# An Acylphosphatase Face and the Nanobody Loops That Cover It

## The surface and the loops above it

The surface at issue is a mixed one, where a helix lies beside the edge of a few strands and oily side chains sit among charged ones. It belongs to an acylphosphatase from Alphaproteobacteria, shown here perhaps as a single domain. Enzymes of this family hydrolyse acyl phosphates. The structures and binding effects described here are all computed; none has been measured.

The target sequence is: MPETAIHVYIEGRVQGVWFRGWTQKQAVKLGLSGWVRNLSDGRVEAVFAGEPAKVDTMLSLCRKGPPLARVDNITTSETDAPAGAGFETRPTT

The binder is a nanobody, a single antibody domain that reaches its target with three loops, CDR1, CDR2 and CDR3. Its residues are numbered sequentially along the chain, not by an antibody scheme.

The starting binder sequence is: QVQLVESGGGLVQPGRSLRLSCAASGYISIFFRMAWYRQAPGKQRELVASIFDNGLPEYADSVKGRFTISRDNGKNTVYLQMNSLKPEDTAVYYCNVGWHSYWGQGTQVTVSS

This is the structural model for those sequences.
Amino acid sequence: MPETAIHVYIEGRVQGVWFRGWTQKQAVKLGLSGWVRNLSDGRVEAVFAGEPAKVDTMLSLCRKGPPLARVDNITTSETDAPAGAGFETRPTT
Amino acid sequence: QVQLVESGGGLVQPGRSLRLSCAASGYISIFFRMAWYRQAPGKQRELVASIFDNGLPEYADSVKGRFTISRDNGKNTVYLQMNSLKPEDTAVYYCNVGWHSYWGQGTQVTVSS
């Protein structure tokens, strides 16, 4: 089956609300690989890779985010799949 | 599950217009990307136009100025207005919603004298 890899920027009140941990949990549950991190400008950045329908499900979940988040905008673009298996949390940059 | 309903294809004379539509239903209410692709016999499928949830469109060079993609997020529907049709536009047109996730069955557009 073809795989899709989608890069996202997530804007809003999205740091300090357990967004990264929540994201990793959801991505693993959906069988997606990739990563998530905070950016120093206040955004969350991620790559989701896997079955296209599962990636779109993950993106839809991100519109709400974890309970304390307020997601104002998500920017999506196609990217190369990250090396390695699994879904990781990366350091803030 | 997501279901797609495509409509609007047909046979038209060069220079005429057609409007394609594709309505999605299911558990995702707003897709981040919706697009139209086309495939002519013996050729690879090519992107015609895409549009993001914020309304920003992109077009293949071959259709710029003639085709307009639009979407209605309230109806989860994407449209392709095809003006000034040429025989070169003859192809099966496929709706794609999501990032390559869901594909319509395709609708034939034939532009011939």

On the target, the helix offers Pro52, Asp56, Leu59 and Arg63, and the strands offer Ile6, Ile74, Thr76 and Glu78. In the starting model, the binder's Phe32 (CDR1) lies against Leu59, Arg63, Ile74 and Thr76, while Ile30 rests on Arg63. Asp53 (CDR2) forms a salt bridge with Arg63. In CDR3, Trp99 covers Ile6, Thr76, Ser77 and Glu78 and hydrogen-bonds to Asp56 and Thr76, His100 hydrogen-bonds to Glu78, and Ser101 sits at Pro52 and Asp56.

## The aromatic residues of CDR1 and CDR3

The first mutant carries two mutations, Phe32Tyr in CDR1 and Trp99His in CDR3. In the event of both together, affinity for the target will probably decrease, and by a large margin, so the starting design remains the parent. In the parent, these two aromatic side chains cover much of the strand surface and Leu59. The mutant has no reliably modelled placement for either replacement. Both changes add polarity where the parent presents broad aromatic surface, which may be part of the cause, but the pair cannot be separated here.

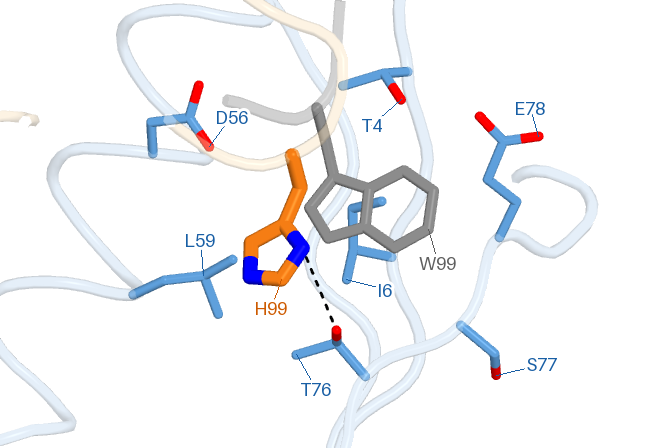
Close-up of Trp99His, with the old side chain in gray, the new one in orange and the target's residues, among them Ile6, Asp56, Leu59, Thr76 and Glu78, in blue. Here and below, any dashes link polar atoms that lie close in one sampled model; the text counts only contacts that most of the models share.

The next mutant has Trp99Phe alone. Against the target, it makes for a much worse binder by prediction, and the parent is kept. Trp99 had packed on Ile6, Thr76, Ser77 and Glu78, with hydrogen bonds to Asp56 and Thr76; the model gives no dependable position for Phe99. Phenylalanine is still aromatic but smaller, and it has no polar group in its side chain, so lost coverage is a plausible reason.

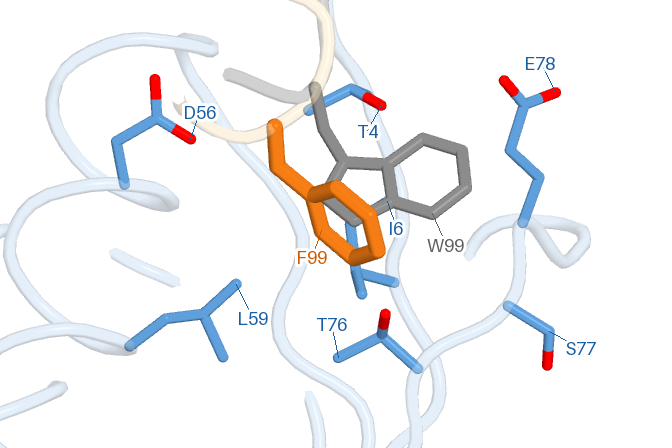
Close-up of Trp99Phe beside the target's Ile6, Asp56, Leu59, Thr76, Ser77 and Glu78.

## The rim of CDR1 and the middle of CDR2

Ile30Thr in CDR1 is now joined by Tyr102Leu in CDR3. The predicted affinity flag for this mutant is down, plainly though not drastically, and the parent stands. Ile30 had lain against the target's Arg63; Thr30 makes only slight contact with Asp56 and Ser60. Tyr102 had touched Ala53 lightly, and Leu102 has no lasting contact at all. The loss of nonpolar surface at position 30 may contribute, but neither mutation can be blamed on its own.

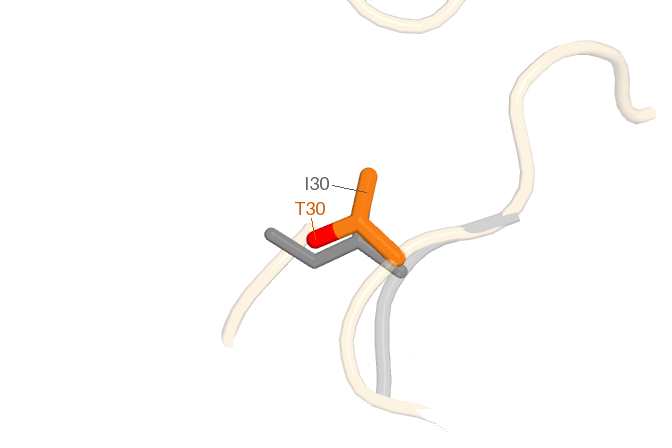
Close-up of Ile30Thr, with the old binder laid onto the new pose and no target residue close enough to be drawn.

Phe52Thr alters CDR2. In the event of this mutation, affinity for the target will probably increase, and the mutant becomes the new parent. The residue itself does little: Phe52 brushed Thr76, and Thr52 brushes Arg63. The larger differences lie around it. Asn54 gains a hydrogen bond to Arg63, the backbone of Arg33 gains one to Asp56, and Trp99 now packs on Asp56, while Phe32 gives up its contact with Arg63. The smaller threonine may let the neighbouring loops settle closer to the helix.

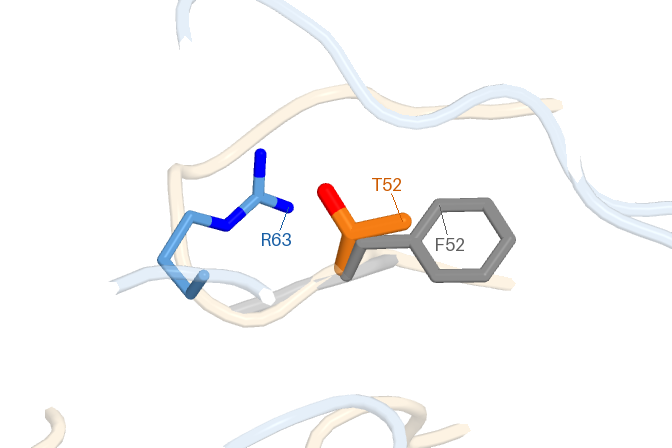
Close-up of Phe52Thr near the target's Arg63, with the old binder laid onto the new pose.

## The aromatic positions in the new setting

Trp99Phe is now made in the new parent. Against the target, it makes for a much worse binder, according to the prediction, and is not carried forward. This time the replacement has a clear position. Phe99 keeps the contacts with Ile6, Asp56 and Leu59 but loses those that Trp99 made with Thr76 and Glu78. The smaller ring probably covers too little of the strands in this setting.

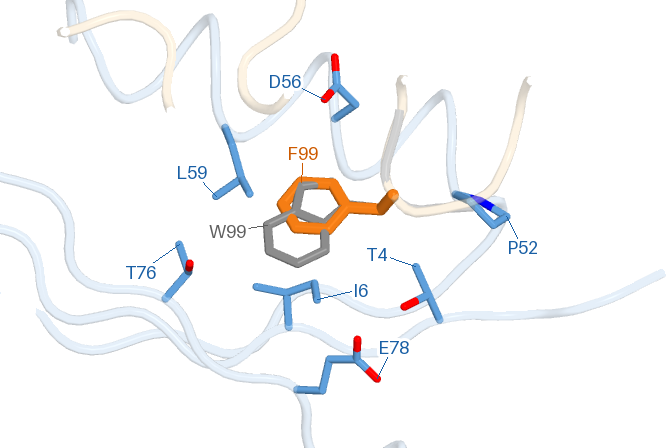
Close-up of Trp99Phe with the target's Ile6, Pro52, Asp56, Leu59, Thr76 and Glu78.

Phe32Tyr, seen earlier in a pair, is now the only mutation. Its predicted affinity flag is down, by a large margin, and the parent is unchanged. Phe32 packs on Leu59, Ile74 and Thr76, and its backbone hydrogen-bonds to Asp56 and Ser60. Tyr32 cannot be placed with confidence. The two side chains differ only by a hydroxyl group, so the likely difficulty is a polar group in a mostly nonpolar spot.

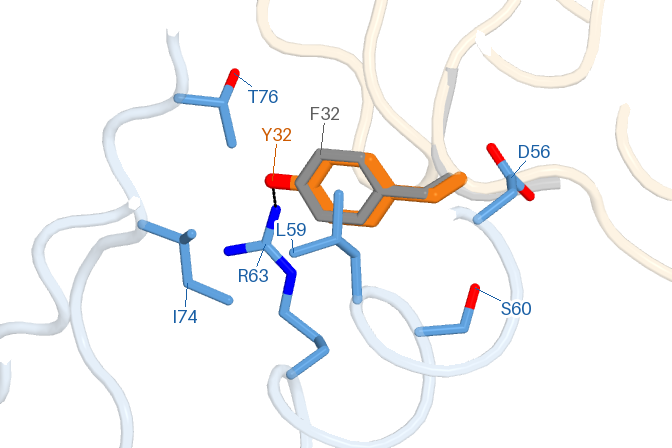
Close-up of Phe32Tyr with the target's Asp56, Leu59, Ser60, Arg63, Ile74 and Thr76.

Ile30Thr also returns as a single mutation. In the event of this change, affinity for the target will probably stay put, and the parent is retained. In this parent, Ile30 no longer lies on Arg63 and only grazes Asp56 and Ser60; Thr30 grazes Ser60. With so little contact at stake, a modest change of side chain would be expected to matter little.

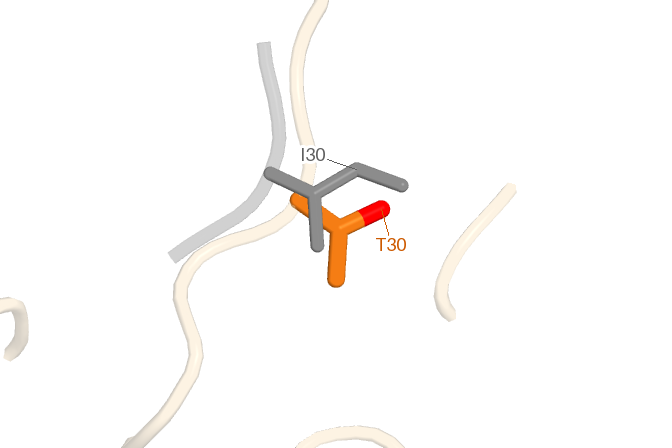
Close-up of Ile30Thr, with no target residue close enough to be drawn.

## CDR2 at Arg63, CDR3 at Pro52 and the centre of CDR1

Two mutations come together here, Asn54Trp in CDR2 and Ser101Phe in CDR3. Against the target, they make for a much worse binder by prediction, and the parent is kept. Asn54 packs on Arg63 and hydrogen-bonds to it, while the side chain of Ser101 hydrogen-bonds to the backbone of Ala53 and packs there. Neither large replacement has a trustworthy position. Crowding is a reasonable suspicion, since both side chains are much bigger, but the model does not show which does the harm.

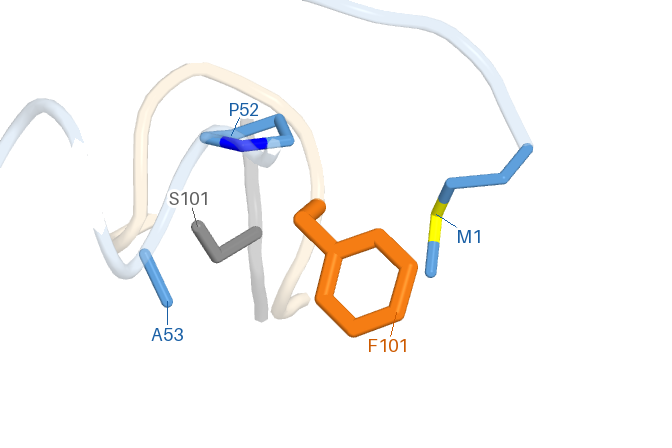
Close-up of Ser101Phe near the target's Met1, Pro52 and Ala53, with the mutant laid onto the earlier design's pose.

Phe32Gly removes the side chain at the centre of CDR1. The predicted affinity flag is down, again by a large margin, and the parent stays. Phe32's contacts with Leu59, Ile74 and Thr76 have no counterpart in glycine, and Gly32 itself is not confidently placed. The simplest inference is that the strands and helix lose a nonpolar partner.

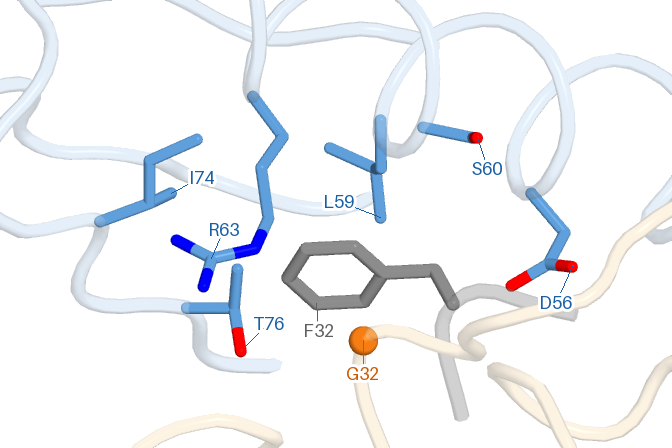
Close-up of Phe32Gly with the target's Asp56, Leu59, Ser60, Arg63, Ile74 and Thr76.

Arg33Ser in CDR1 is paired with Trp99Arg in CDR3. In the event of both, affinity for the target will probably decrease greatly, so the parent is not replaced. Arg33 contributes a backbone hydrogen bond to Asp56, and Trp99 packs on Ile6, Asp56, Leu59, Thr76 and Glu78. Neither new residue settles into a believable position. Arginine, charged and not aromatic, is probably a poor substitute against Ile6 and Leu59, though the share due to Arg33Ser is unknown.

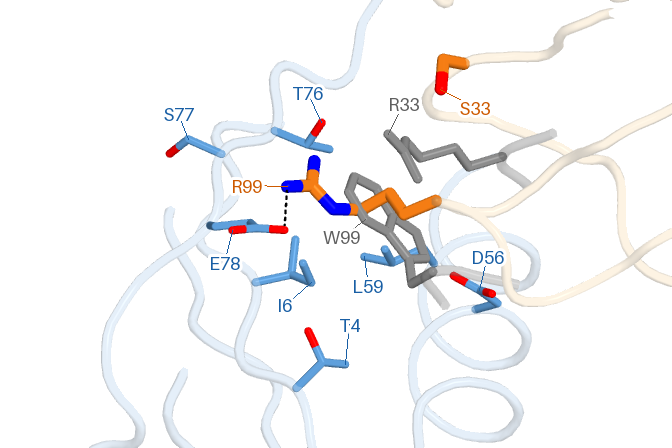
Close-up of Trp99Arg and Arg33Ser with the target's Ile6, Asp56, Leu59, Thr76, Ser77 and Glu78.

Ser101Ala changes the CDR3 residue facing the start of the helix. Against the target, it makes for a better binder by prediction, and it is carried into the new parent. Ser101's hydrogen bond to the backbone of Ala53 disappears, yet Ala101 packs on both Pro52 and Ala53. A small nonpolar side chain seems to suit these two nonpolar neighbours well enough to outweigh the lost bond.

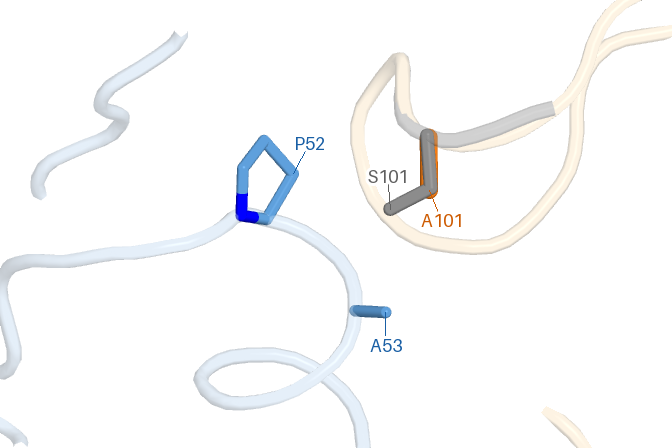
Close-up of Ser101Ala with the target's Pro52 and Ala53.

## CDR1 at Asp56 and the reach of CDR3

Arg33Lys keeps the positive charge in CDR1. Its predicted affinity flag is down, by a plain margin, and the parent remains. The contacts do not account for this. Lys33 preserves the backbone hydrogen bond to Asp56, and Phe32 even gains contact with Arg63.

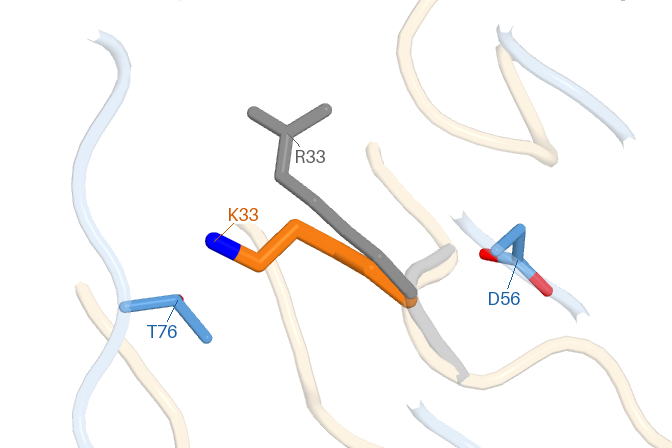
Close-up of Arg33Lys with the target's Asp56 and Thr76.

The next mutant combines Glu58Asn in CDR2 with Trp99Phe in CDR3. In the event of the pair, affinity for the target will probably stay put, and the parent is kept. Residue 58 has no lasting contact with the target before or after. Phe99 holds Ile6, Asp56 and Leu59 but gives up Thr76 and Glu78, the same exchange seen when this mutation was made before Ser101Ala. Why its predicted cost is absent here is not visible in the contacts; the altered residue 101 or the accompanying Glu58Asn might be compensating.

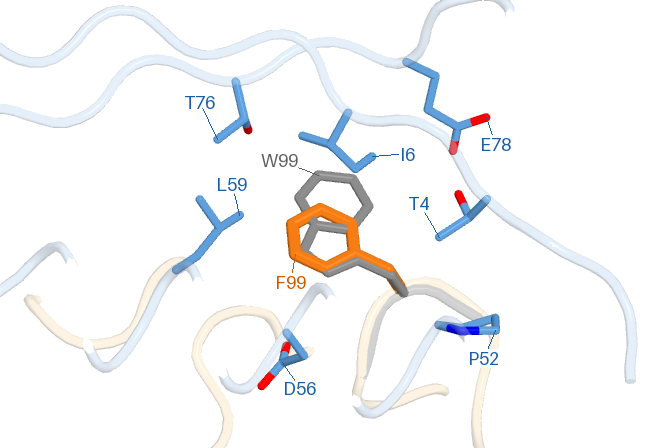
Close-up of Trp99Phe with the target's Ile6, Pro52, Asp56, Leu59, Thr76 and Glu78.

Ser29Gly in CDR1 now accompanies Trp99Phe. Against the target, the two make for a better binder, so the model predicts, and both enter the new parent. Residue 29 has no steady contact in either form, and Phe99 again keeps Ile6, Asp56 and Leu59 while losing Thr76 and Glu78. The listed contacts therefore do not explain the gain, and it belongs to the pair, not to either mutation.

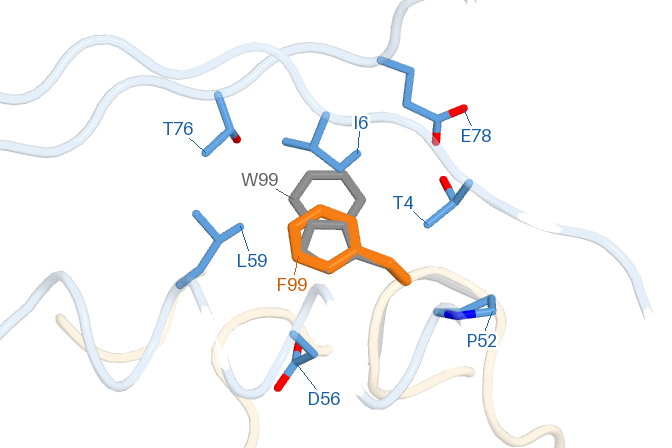
Close-up of Trp99Phe, in the mutant that also carries Ser29Gly, with the target's Ile6, Pro52, Asp56, Leu59, Thr76 and Glu78.

## Neighbouring residues of CDR1

Phe31Tyr and Phe32Leu alter adjacent residues. The predicted affinity flag for the double mutant is down, by a large margin, and the parent stands. Phe31 had packed on Asp56, which Tyr31 barely reaches. Leu32 still covers Leu59 and Ile74 and adds Arg63, but loses Thr76 and the backbone hydrogen bond to Asp56. Nearby, Arg33 loses its own backbone bond to Asp56, and Asn54 exchanges Arg63 for a hydrogen bond to Asn73, while Phe99 gains Thr76. Leucine is nonpolar but lacks an aromatic ring, which may matter, although Phe31Tyr could share the blame.

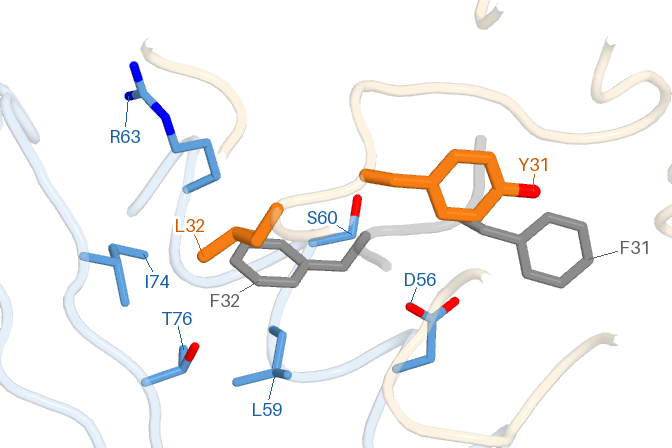
Close-up of Phe32Leu and Phe31Tyr with the target's Asp56, Leu59, Ser60, Arg63, Ile74 and Thr76.

Ile30Val trims the CDR1 side chain by one carbon. In the event of this mutation, affinity for the target will probably stay put, and the parent is retained. Residue 30 meets the target through a backbone hydrogen bond to Ser60, and Val30 keeps it. A small nonpolar change that spares this bond would be expected to have little effect.

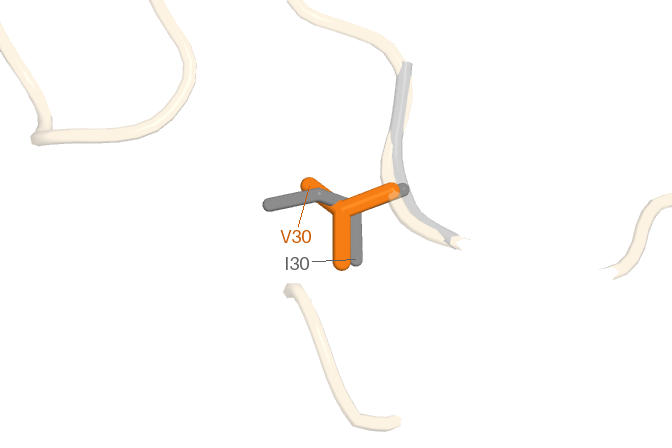
Close-up of Ile30Val, with no target residue close enough to be drawn.

## The assembled interface

The best design overall is the parent that carries Phe52Thr, Ser101Ala, Ser29Gly and Trp99Phe. It is predicted to bind far better than the starting design, and its modelled interface is confident.

The final binder sequence is: QVQLVESGGGLVQPGRSLRLSCAASGYIGIFFRMAWYRQAPGKQRELVASITDNGLPEYADSVKGRFTISRDNGKNTVYLQMNSLKPEDTAVYYCNVGFHAYWGQGTQVTVSS

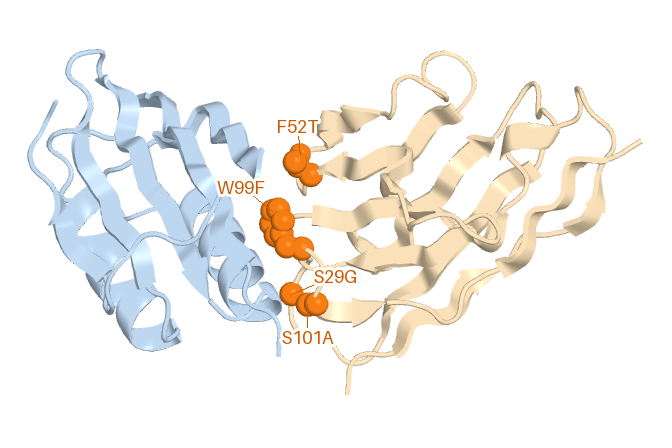
The whole final complex, with the target in pale blue, the binder in pale orange and the side chains that differ from the start as orange spheres.

## What this target wants from a binder

The predictions favor a nonpolar, aromatic centre held in place by polar contacts at its edges. Position 32 in CDR1 is the most consistent: phenylalanine covers Leu59, Ile74 and Thr76, and tyrosine or glycine alone is predicted to be very costly. Leucine also fares badly, though only alongside Phe31Tyr. Phe31 itself packs on Asp56 and is best left alone until tested singly.

Position 99 in CDR3 calls for an aromatic side chain over Ile6, Asp56 and Leu59. Which one depends on the setting: tryptophan is favored in the early parents, while phenylalanine is accepted in mutants that already have Ala101 and carry a further mutation. Histidine and arginine are linked to large predicted losses, but only in pairs.

At position 101, the predictions favor small and nonpolar alanine against Pro52 and Ala53. Bulk there is a risk, though Ser101Phe was modelled only with Asn54Trp. In CDR2, Asp53 forms a salt bridge with the target's Arg63 and Asn54 hydrogen-bonds to it, a sensible pairing to preserve; threonine is preferred to phenylalanine at position 52.

Arg33 is favored over lysine for reasons the contacts do not reveal. Position 30 is forgiving, with isoleucine, valine and threonine predicted to be nearly equivalent once Thr52 is present. His100, which hydrogen-bonds to Glu78, and Tyr27, which hydrogen-bonds to Thr57 in the final model, remain untested. The main things to avoid are polar or missing side chains at position 32 and, more tentatively, charge at position 99 and bulk at positions 54 and 101.